# Mutating a minibinder against a Nitrospina DF family protein

The starting design is an 88-residue minibinder that sits against the loops of a DF family (seleno)protein from Nitrospina. All structures and binding effects described here are computed, and none is measured.

Target sequence: MKIELLYFENCPNSKPALELLQDVIRQEGLNFPVQSIAVETLDDAEKHRFPGSPTIRIDGLDVEGEVRYPFGLGCRIYLVDGNTHYWPPRKWIEEAIRKRRDSR

Starting binder: GSRRVVRIKAGDGTDVVIVTLERDEETGEIDLQFELDLDPGSPLFDAVIRIMAESGRVQAFSPNEFRMVLTAERAEELIAALEREAQQ

Modelled complex:
């Protein structure tokens, strides 16, 4: 299982997202490292298909699901049950990890 | 590509959102850049952000500057929805 956190260096939301992701990994009894990928340029953002910081991917799949453009060096806004959030909620991370564990 | 500026006004006639739209000639999609002249956390600010996020993926570049990419149809629907919300 490949667990990635993509971010830009000055994003204030990446640290809370990493802490939550690490807590969910521990909760699930897993010992996979989080691969943190700094996205520093617009070329990097396009290369990684980066829709903004933070982005969490499990086996290359975004925890929000299908993601549409833009690619860029901005803070990503998540809509969760009608409310705006600045990183993925615990439930989406849990479901994405469990789905990959169960797809054997 | 072609560039268009839309000024979304509150009921008192003040500009509360400025949207710059630019069409990508290769894809036909619209790049929308938003400047919000609203206090972050105010009810109208929160409503504008929610309407944007319901329409597509949103990136923030400052407390008041945002970007989206949408189809032309969805961009016009978003503009209309924001205009209705601002008139409240």
């Amino acid at each position: 299982m490949k667990i990635e956190l993509l971010y830009f260096e000055n994003c204030p939301n990446s640290k809370p997202a990493l802490e939550l992701l690490q807590d969910v990994i521990r909760q699930e009894g897993l010992n996979f490292p989080v691969q943190s990928i700094a996205v520093e340029t617009l070329d990097d953002a396009e290369k990684h298909r980066f829709p903004g910081s933070p982005t969490i991917r499990i086996d290359g799949l975004d925890v929000e699901g299908e993601v549409r453009y833009p690619f860029g060096l901005g803070c990503r806004i998540y809509l969760v049950d009608g409310n705006t959030h600045y990183w993925p909620p615990r439930k989406w991370i849990e479901e994405a990890i469990r789905k990959r564990r169960d797809s054997r | 590509g072609s560039r268009r500026v839309v000024r979304i006004k509150a009921g008192d006639g003040t500009d509360v959102v400025i949207v710059t739209l630019e069409r990508d000639e290769e894809t036909g999609e619209i790049d929308l850049q938003f400047e919000l002249d609203l206090d972050p956390g105010s009810p109208l600010f929160d409503a504008v952000i929610r309407i944007m996020a319901e329409s597509g993926r949103v990136q923030a570049f400052s407390p008041n500057e945002f970007r989206m990419v949408l189809t032309a149809e969805r961009a016009e629907e978003l503009i209309a929805a924001l205009e209705r919300e601002a008139q409240q």

Binder Val58 and Ala60 form backbone hydrogen bonds with target Ile77 and Cys75, respectively. Between them, Gln59 hydrogen-bonds to the backbone of target Pro51, Pro70 and Gly74. The binder's first helix rests on target Leu79, while its fifth strand lies against target Tyr69, Pro70 and Ile77. Salt bridges join binder Glu29 to target Arg68 and binder Arg57 to target Glu64.

All mutations are in the binder. Each variant is made from, and compared with, the best design so far, called the reference.

## Variant 1

Can Ala60→Val be regarded as beneficial for engagement of the target?

No, it is predicted to be detrimental. Ala60, in the fourth strand, pairs its backbone with target Cys75, and with valine no reliable binding arrangement emerges. A branched side chain may crowd this close approach between backbones.

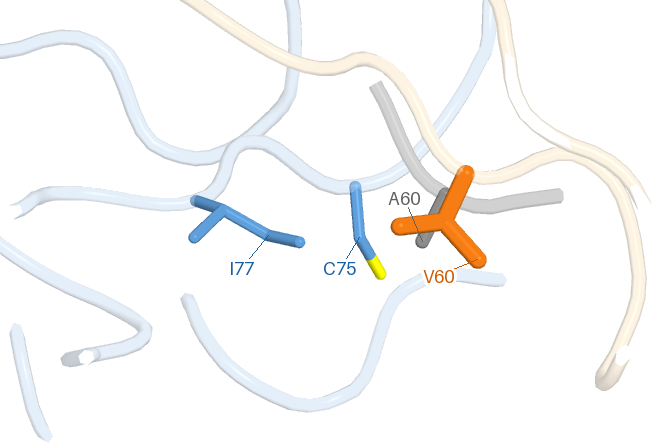
Ala60→Val beside target Cys75 and Ile77, with the old side chain gray, the new one orange and target residues blue. The close-ups each come from a single predicted structure, whose polar contacts are dashed; some don't hold up in repeat predictions, and the text doesn't count them.

## Variant 2

Will the target be bound less tightly after Ala53→Pro, Glu54→Pro and Phe61→His?

Yes, less tightly, according to the prediction. Originally, helix residues 53 and 54 rest on target Leu79, and strand residue Phe61 on target Leu73 and Gly74. The variant's placement is uncertain. Consecutive prolines probably disrupt the helix, although the more polar histidine could also contribute.

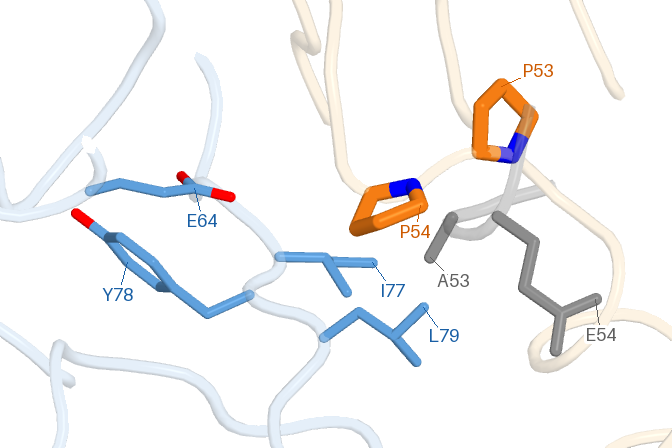
Ala53→Pro and Glu54→Pro, laid onto the reference's pose near target Ile77, Tyr78 and Leu79.

## Variant 3

Can I order Val58→Trp with Val69→Phe without worrying about losing binding?

No, predicted binding drops. Loop residue Val58 lies against target Ile77, and Val69, in the fifth strand, against target Tyr69 and Pro70. With the aromatic replacements, the complex cannot be modelled with confidence. Either ring may be too bulky for its site.

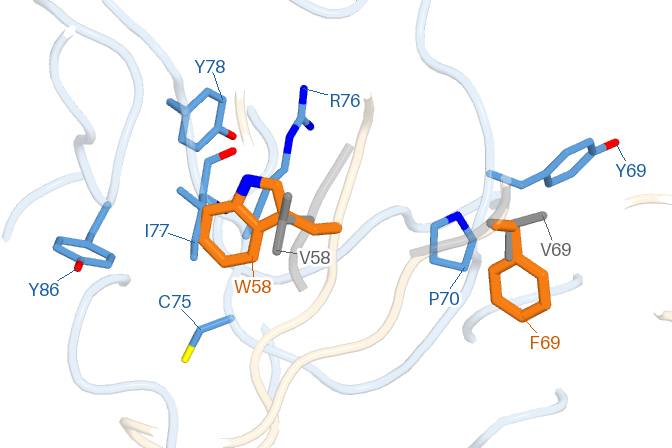
Val58→Trp and Val69→Phe, laid onto the reference's pose near target Tyr69, Pro70 and Ile77.

## Variant 4

Is Val69→Thr beneficial for engaging the target?

No, it is predicted to be inconsequential. Threonine only grazes target Pro70, whereas valine sits against both that residue and Tyr69. Binder Glu29 also loses its salt bridge, and binder Arg57 approaches the like-charged target Arg68. The tolerance suggests that position 69 need not be strictly hydrophobic.

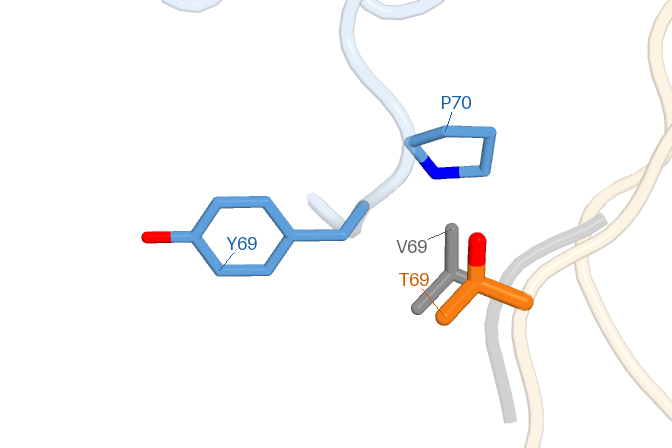
Val69→Thr beside target Tyr69 and Pro70.

## Variant 5

Will the target be held less tightly after Arg57→Asn?

No, it is predicted to be held far more tightly. In its loop, Arg57 contacts target Glu64, Glu66 and Val67, but also brings a positive charge close to target Arg76. Asparagine gives up these contacts, salt bridge included, and hydrogen-bonds to the backbone of target Arg68. A compact, neutral residue plausibly fits better and avoids repulsion. This variant becomes the reference.

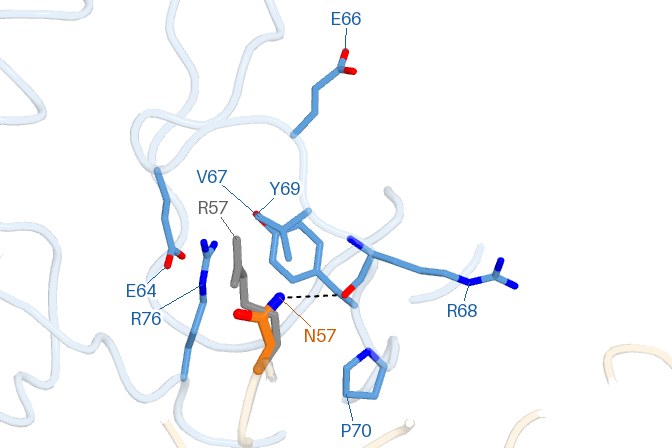
Arg57→Asn among target Glu64, Val67, Arg68 and Arg76.

## Variant 6

Can I order Arg50→Lys, Gln59→Ser and Met68→Phe without risking binding?

No, binding likely drops sharply in the prediction. In the reference, helix residue Arg50 and strand residue Met68 only brush the target, while Gln59 reaches target Pro51, Gly52, Pro70, Gly72 and Gly74. The variant finds no dependable position. Serine may be too short to fill that space, but its effect is not isolated.

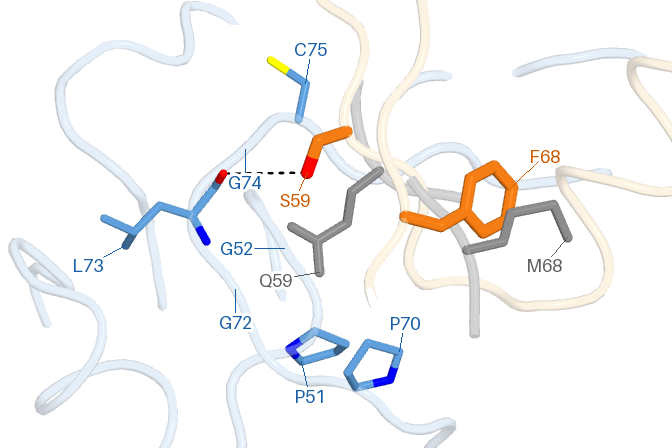
Gln59→Ser and Met68→Phe near target Pro51, Pro70 and Gly74.

## Variant 7

Can Ala53→Leu with Ala60→Glu be regarded as beneficial?

No, the pair is computed to be detrimental. Leu53 adds target Ile77 and Thr84 to alanine's contact with Leu79. Glu60 keeps the backbone bond to target Cys75 and also meets Ile77. However, binder Glu54 leaves target Leu79, and Gln59 no longer packs against target Pro51. The larger side chains may displace their neighbors, and glutamate puts a charge beside a nonpolar surface.

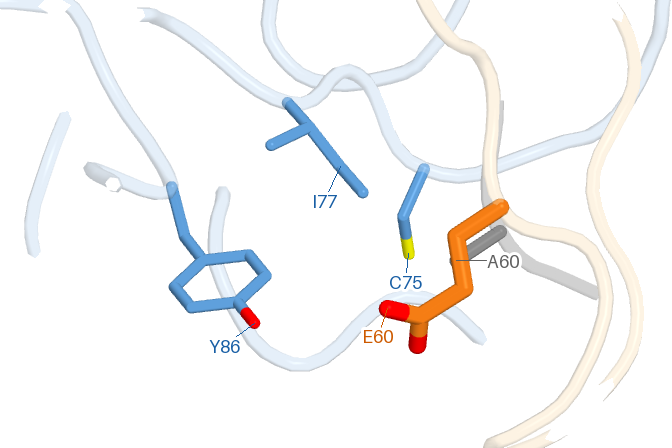
Ala60→Glu near target Cys75, Ile77 and Tyr86.

## Variant 8

Will the target be bound less tightly after Glu29→Leu, Phe66→Tyr and Ile79→Val?

No, the computed binding is tighter. In the third strand, position 29 trades its salt bridge with target Arg68 for nonpolar contact with target Tyr69. Binder Tyr66 retains phenylalanine's contact with target Ile77, and position 79, in the second helix, has no lasting target contact before or after. Leucine against an aromatic ring is a plausible help, but credit belongs to the set. All three mutations enter the reference.

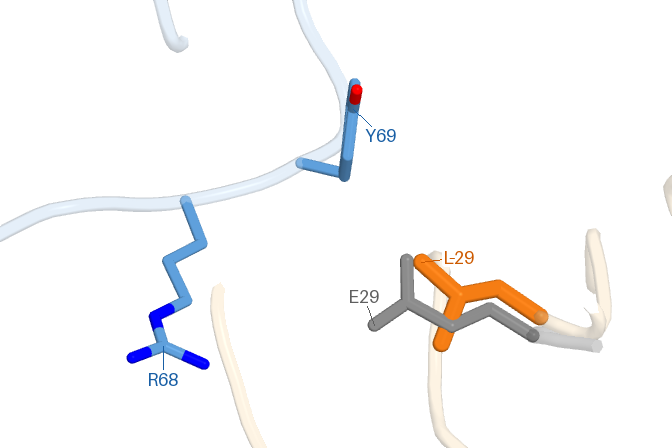
Glu29→Leu beside target Arg68 and Tyr69.

## Variant 9

Can I order Met68→Leu without worrying about losing binding?

Yes, predicted binding holds steady. Both hydrophobic side chains merely skim target Pro70 from the fifth strand, so little appears to be at stake. Binder Arg74 comes near the like-charged target Arg68, with no evident net cost. The reference keeps methionine.

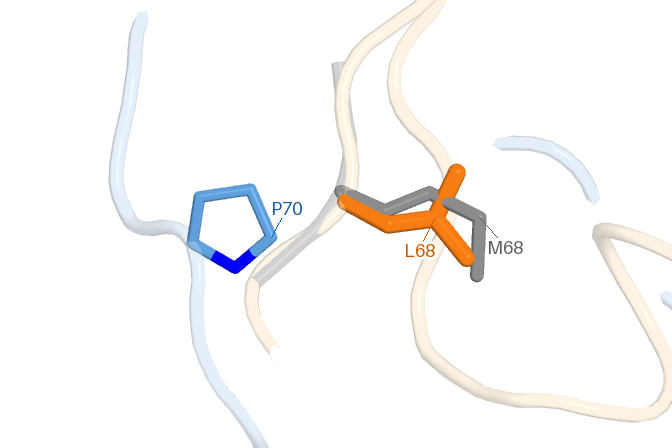
Met68→Leu near target Pro70.

## Variant 10

Do Leu29→Ile, Ile49→Val and Gln59→Leu benefit engagement of the target?

No, together they are predicted to be inconsequential. Ile29 loses target Tyr69, and helix residue 49 loosens its contact with target Thr84. Leu59 cannot make glutamine's side-chain hydrogen bonds but still sits against target Pro70, Gly72 and Gly74. Binder Asn57 loses a hydrogen bond to target Pro51, and Phe61 leaves target Gly74, while Ala60 gains target Ile77. The contacts do not readily explain the even result, and the reference stands.

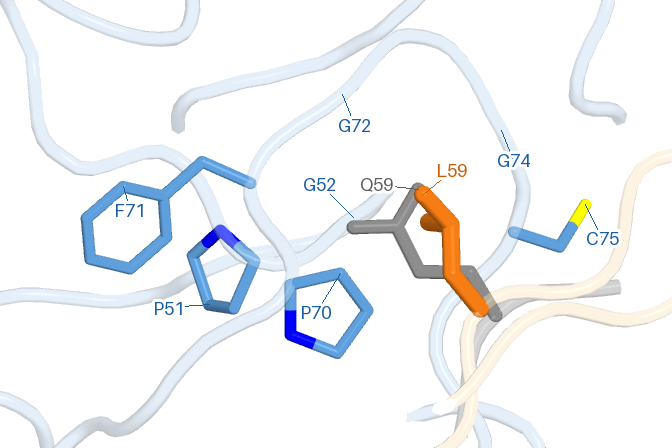
Gln59→Leu among target Pro51, Pro70, Gly72 and Gly74.

## Variant 11

Will the target be bound less tightly after Phe61→Tyr?

No, about equally tightly in the prediction. Tyrosine keeps the ring against target Gly74 and also touches Leu73. This site seems to accommodate the added hydroxyl without rewarding it, so Phe61 stays.

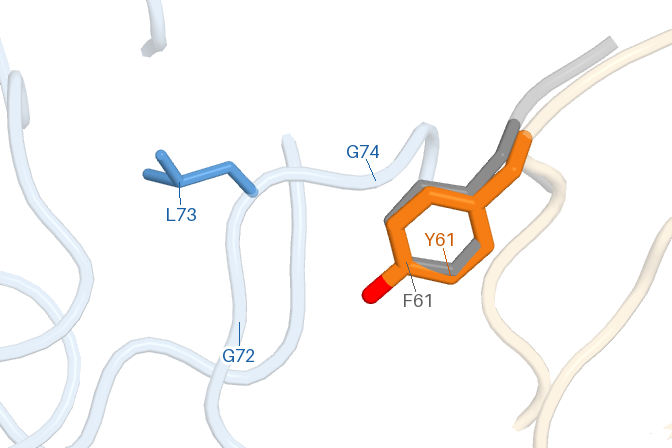
Phe61→Tyr beside target Gly72, Leu73 and Gly74.

## Variant 12

Can I order Ala53→Asn with Ala60→Asn and count on retaining binding?

No, binding is expected to fall steeply. The alanines lie close to target Leu79 and Cys75, respectively, and with asparagines the binder has no convincing placement. Larger polar groups may be hard to accommodate in these snug sites, though either mutation could be responsible.

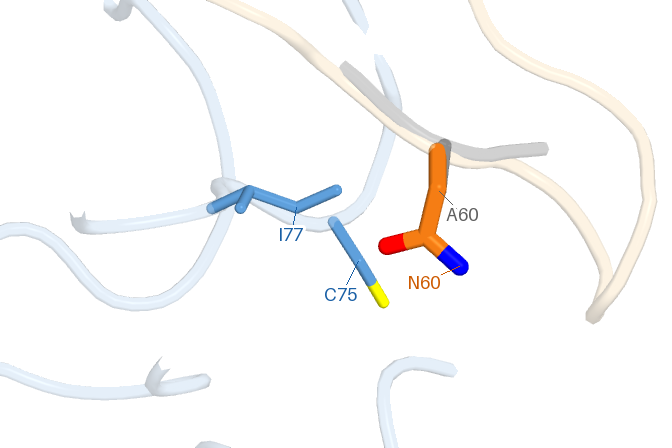
Ala60→Asn near target Cys75 and Ile77.

## Variant 13

Can Tyr66→Thr be regarded as beneficial for engagement of the target?

No, it is predicted to be strongly detrimental. Tyrosine reaches from the fifth strand to target Ile77, as phenylalanine does in the starting design. Threonine keeps no steady contact. This lone mutation suggests that a large ring is important for covering the hydrophobic isoleucine.

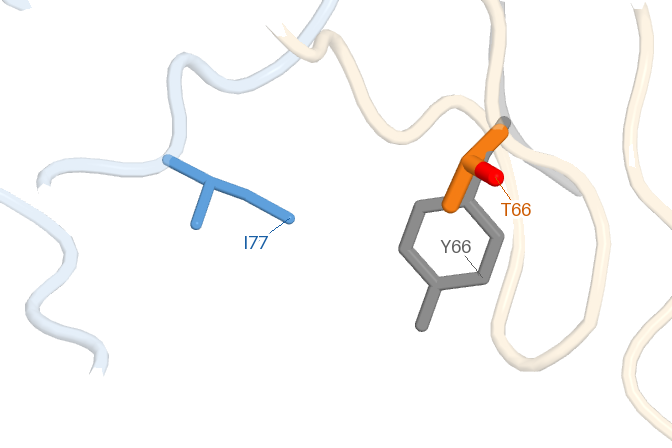
Tyr66→Thr near target Ile77.

## Variant 14

Will the target be bound less tightly after Ala53→Arg, Phe61→Trp and Val69→Ile?

Yes, far less tightly in the model. Arg53 retains target Leu79 and adds a salt bridge to Glu64 and a hydrogen bond to Ile77's backbone, but it nears the positive target Arg68. Trp61 shifts from target Gly74 to Leu73, and Ile69 keeps valine's partners. Binder Tyr66 loses target Ile77, which echoes variant 13 and may outweigh the new polar contacts.

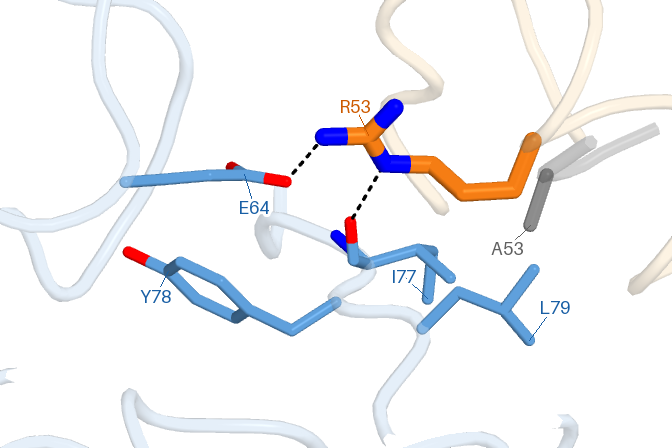
Ala53→Arg among target Glu64, Ile77 and Leu79.

## Variant 15

Can I order Gln59→Leu on its own without worrying about losing binding?

Yes, computed binding stays about level. Leucine forfeits glutamine's hydrogen bonds but remains against target Pro70, Gly72 and Gly74. Binder Ile49 and Ala60 gain contact with target Ile77, while Leu29 leaves target Tyr69. Nonpolar packing may compensate, suggesting that the hydrogen bonds are dispensable when the space is filled. The reference keeps Gln59.

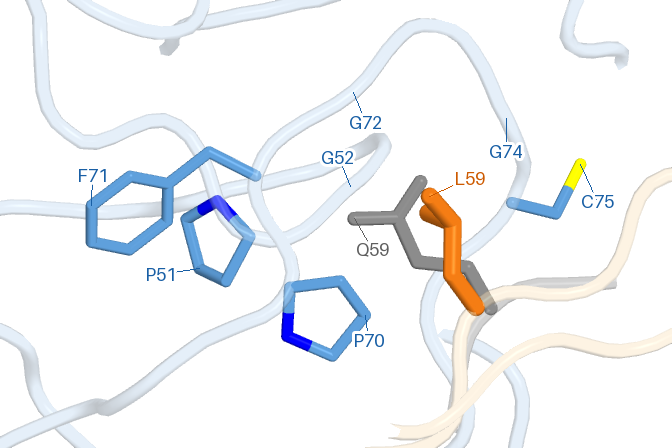
Gln59→Leu among target Pro51, Gly52, Pro70 and Gly74.

## Variant 16

Are Leu29→Phe, Asn57→Pro and Val58→Phe beneficial for engaging the target?

No, the predicted harm is large. Phe29 moves from target Tyr69 to Arg68, and Pro57 swaps a hydrogen bond to target Pro51 for contact with Tyr69. Phe58 preserves valine's interactions with target Ile77, yet binder Tyr66 loses that residue, and Ala53 and Glu54 lose target Leu79. A stiffer, bulkier loop may push these neighbors away, although no single mutation can be blamed.

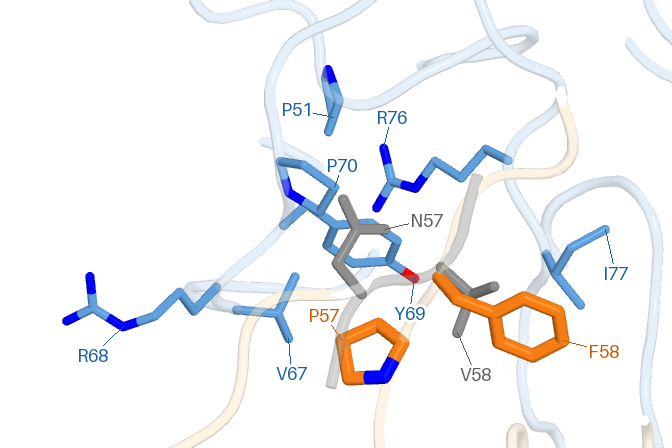
Asn57→Pro and Val58→Phe near target Pro51, Tyr69 and Ile77.

## Variant 17

Will the target be bound less tightly after Arg50→Tyr and Asn57→Leu?

No, the modelled binding is about equally tight. Tyr50 settles against target Leu79 and Gly82, which arginine only brushes. Leu57 replaces the hydrogen bond to target Pro51 with packing against Pro51 and Pro70. Binder Arg67 gains a hydrogen bond to target Phe71's backbone, while Glu54 leaves target Leu79. Gains and losses may cancel, and neither mutation is kept.

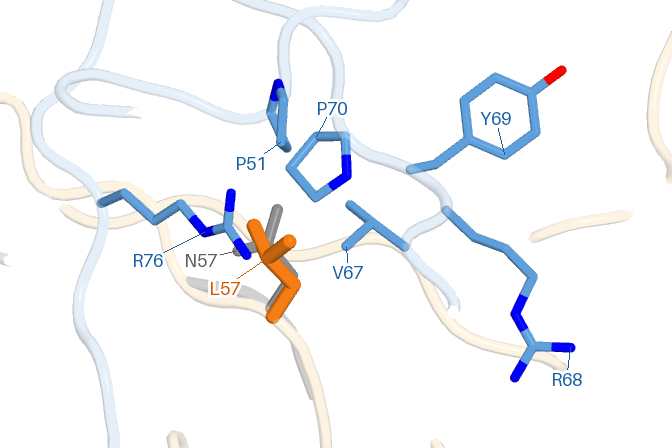
Asn57→Leu near target Pro51, Arg68 and Pro70.

## Variant 18

Can I order Asn57→His with Ala60→Asp without putting binding at risk?

No, a large drop is predicted. His57 lies against target Val67 and Arg68 instead of hydrogen-bonding to Pro51. Asp60 retains the backbone bond to target Cys75, but its charge has no evident partner. The result fits a preference for alanine there, although histidine may share the responsibility.

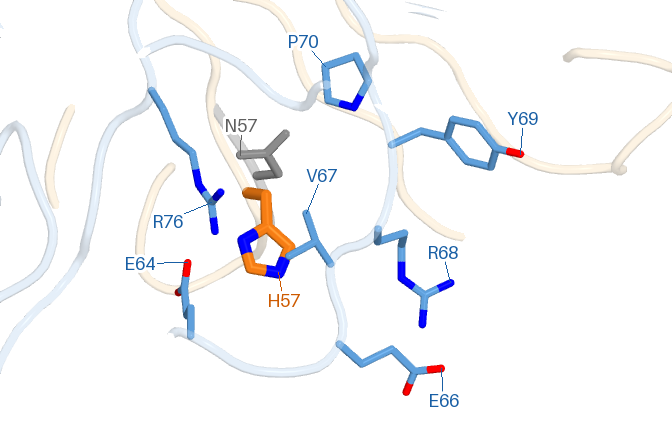
Asn57→His near target Val67, Arg68 and Pro70.

## Variant 19

Can Val69→Asp with Arg74→Glu be regarded as beneficial for engagement of the target?

Yes, the pair is predicted to be beneficial. Asp69 keeps valine's contacts with target Tyr69 and Pro70. In the second helix, where Arg74 has no steady partner, Glu74 forms a salt bridge with target Arg68. Binder Thr27 also gains target Tyr69, and Ile49 gains target Ile77. Added negative charge plausibly suits the target's arginine, but neither mutation is tested alone. Both enter the reference.

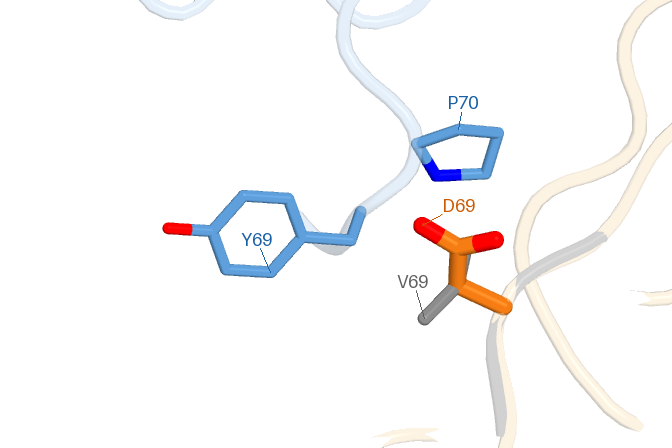
Val69→Asp beside target Tyr69 and Pro70.

## The resulting design

Variant 19 is the best design overall. It carries Glu29→Leu, Arg57→Asn, Phe66→Tyr, Val69→Asp, Arg74→Glu and Ile79→Val. Its interface is modelled with confidence, and its predicted binding is far better than the starting design's.

Final binder: GSRRVVRIKAGDGTDVVIVTLERDEETGLIDLQFELDLDPGSPLFDAVIRIMAESGNVQAFSPNEYRMDLTAEEAEELVAALEREAQQ

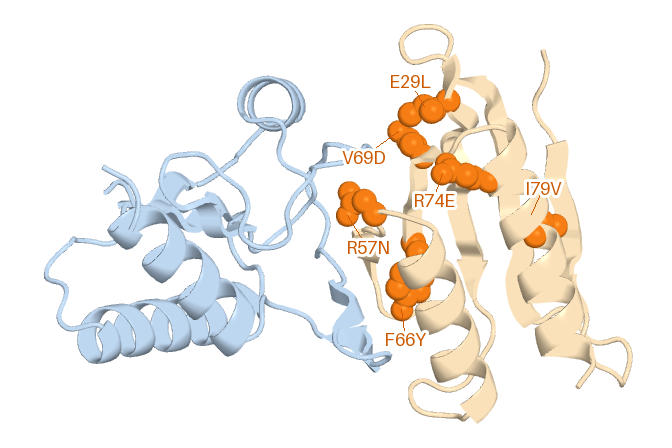
The whole final complex, with the target pale blue, the binder pale orange and side chains that differ from the start as orange spheres.

## What this target wants from a binder

The predictions favor preserving the backbone pairing of binder positions 58 and 60 with target Ile77 and Cys75, using compact valine and alanine. Between them, position 59 appears to need enough side chain to fill the space by target Pro70, Gly72 and Gly74. Glutamine and leucine both serve.

Target Ile77 calls for an aromatic ring at binder position 66, supported in the final design by Ile49. Alanine at binder position 53 suits target Leu79, and either phenylalanine or tyrosine at 61 suits target Gly74.

Around target Arg68 and Pro70, the predictions favor a neutral residue at binder position 57. Asparagine, which hydrogen-bonds to the target backbone, gives the clearest individual gain, while leucine is tolerated alongside Tyr50. Leu29 against target Tyr69, and acidic residues at binder positions 69 and 74, are favored as parts of combinations.

The predictions argue against arginine at binder position 57, a short side chain at 66 and enlargement of Ala60. With less certainty, because these mutations appear only in groups, they also discourage replacing Ala53, putting prolines in the first helix or at 57, and placing bulky rings at 58.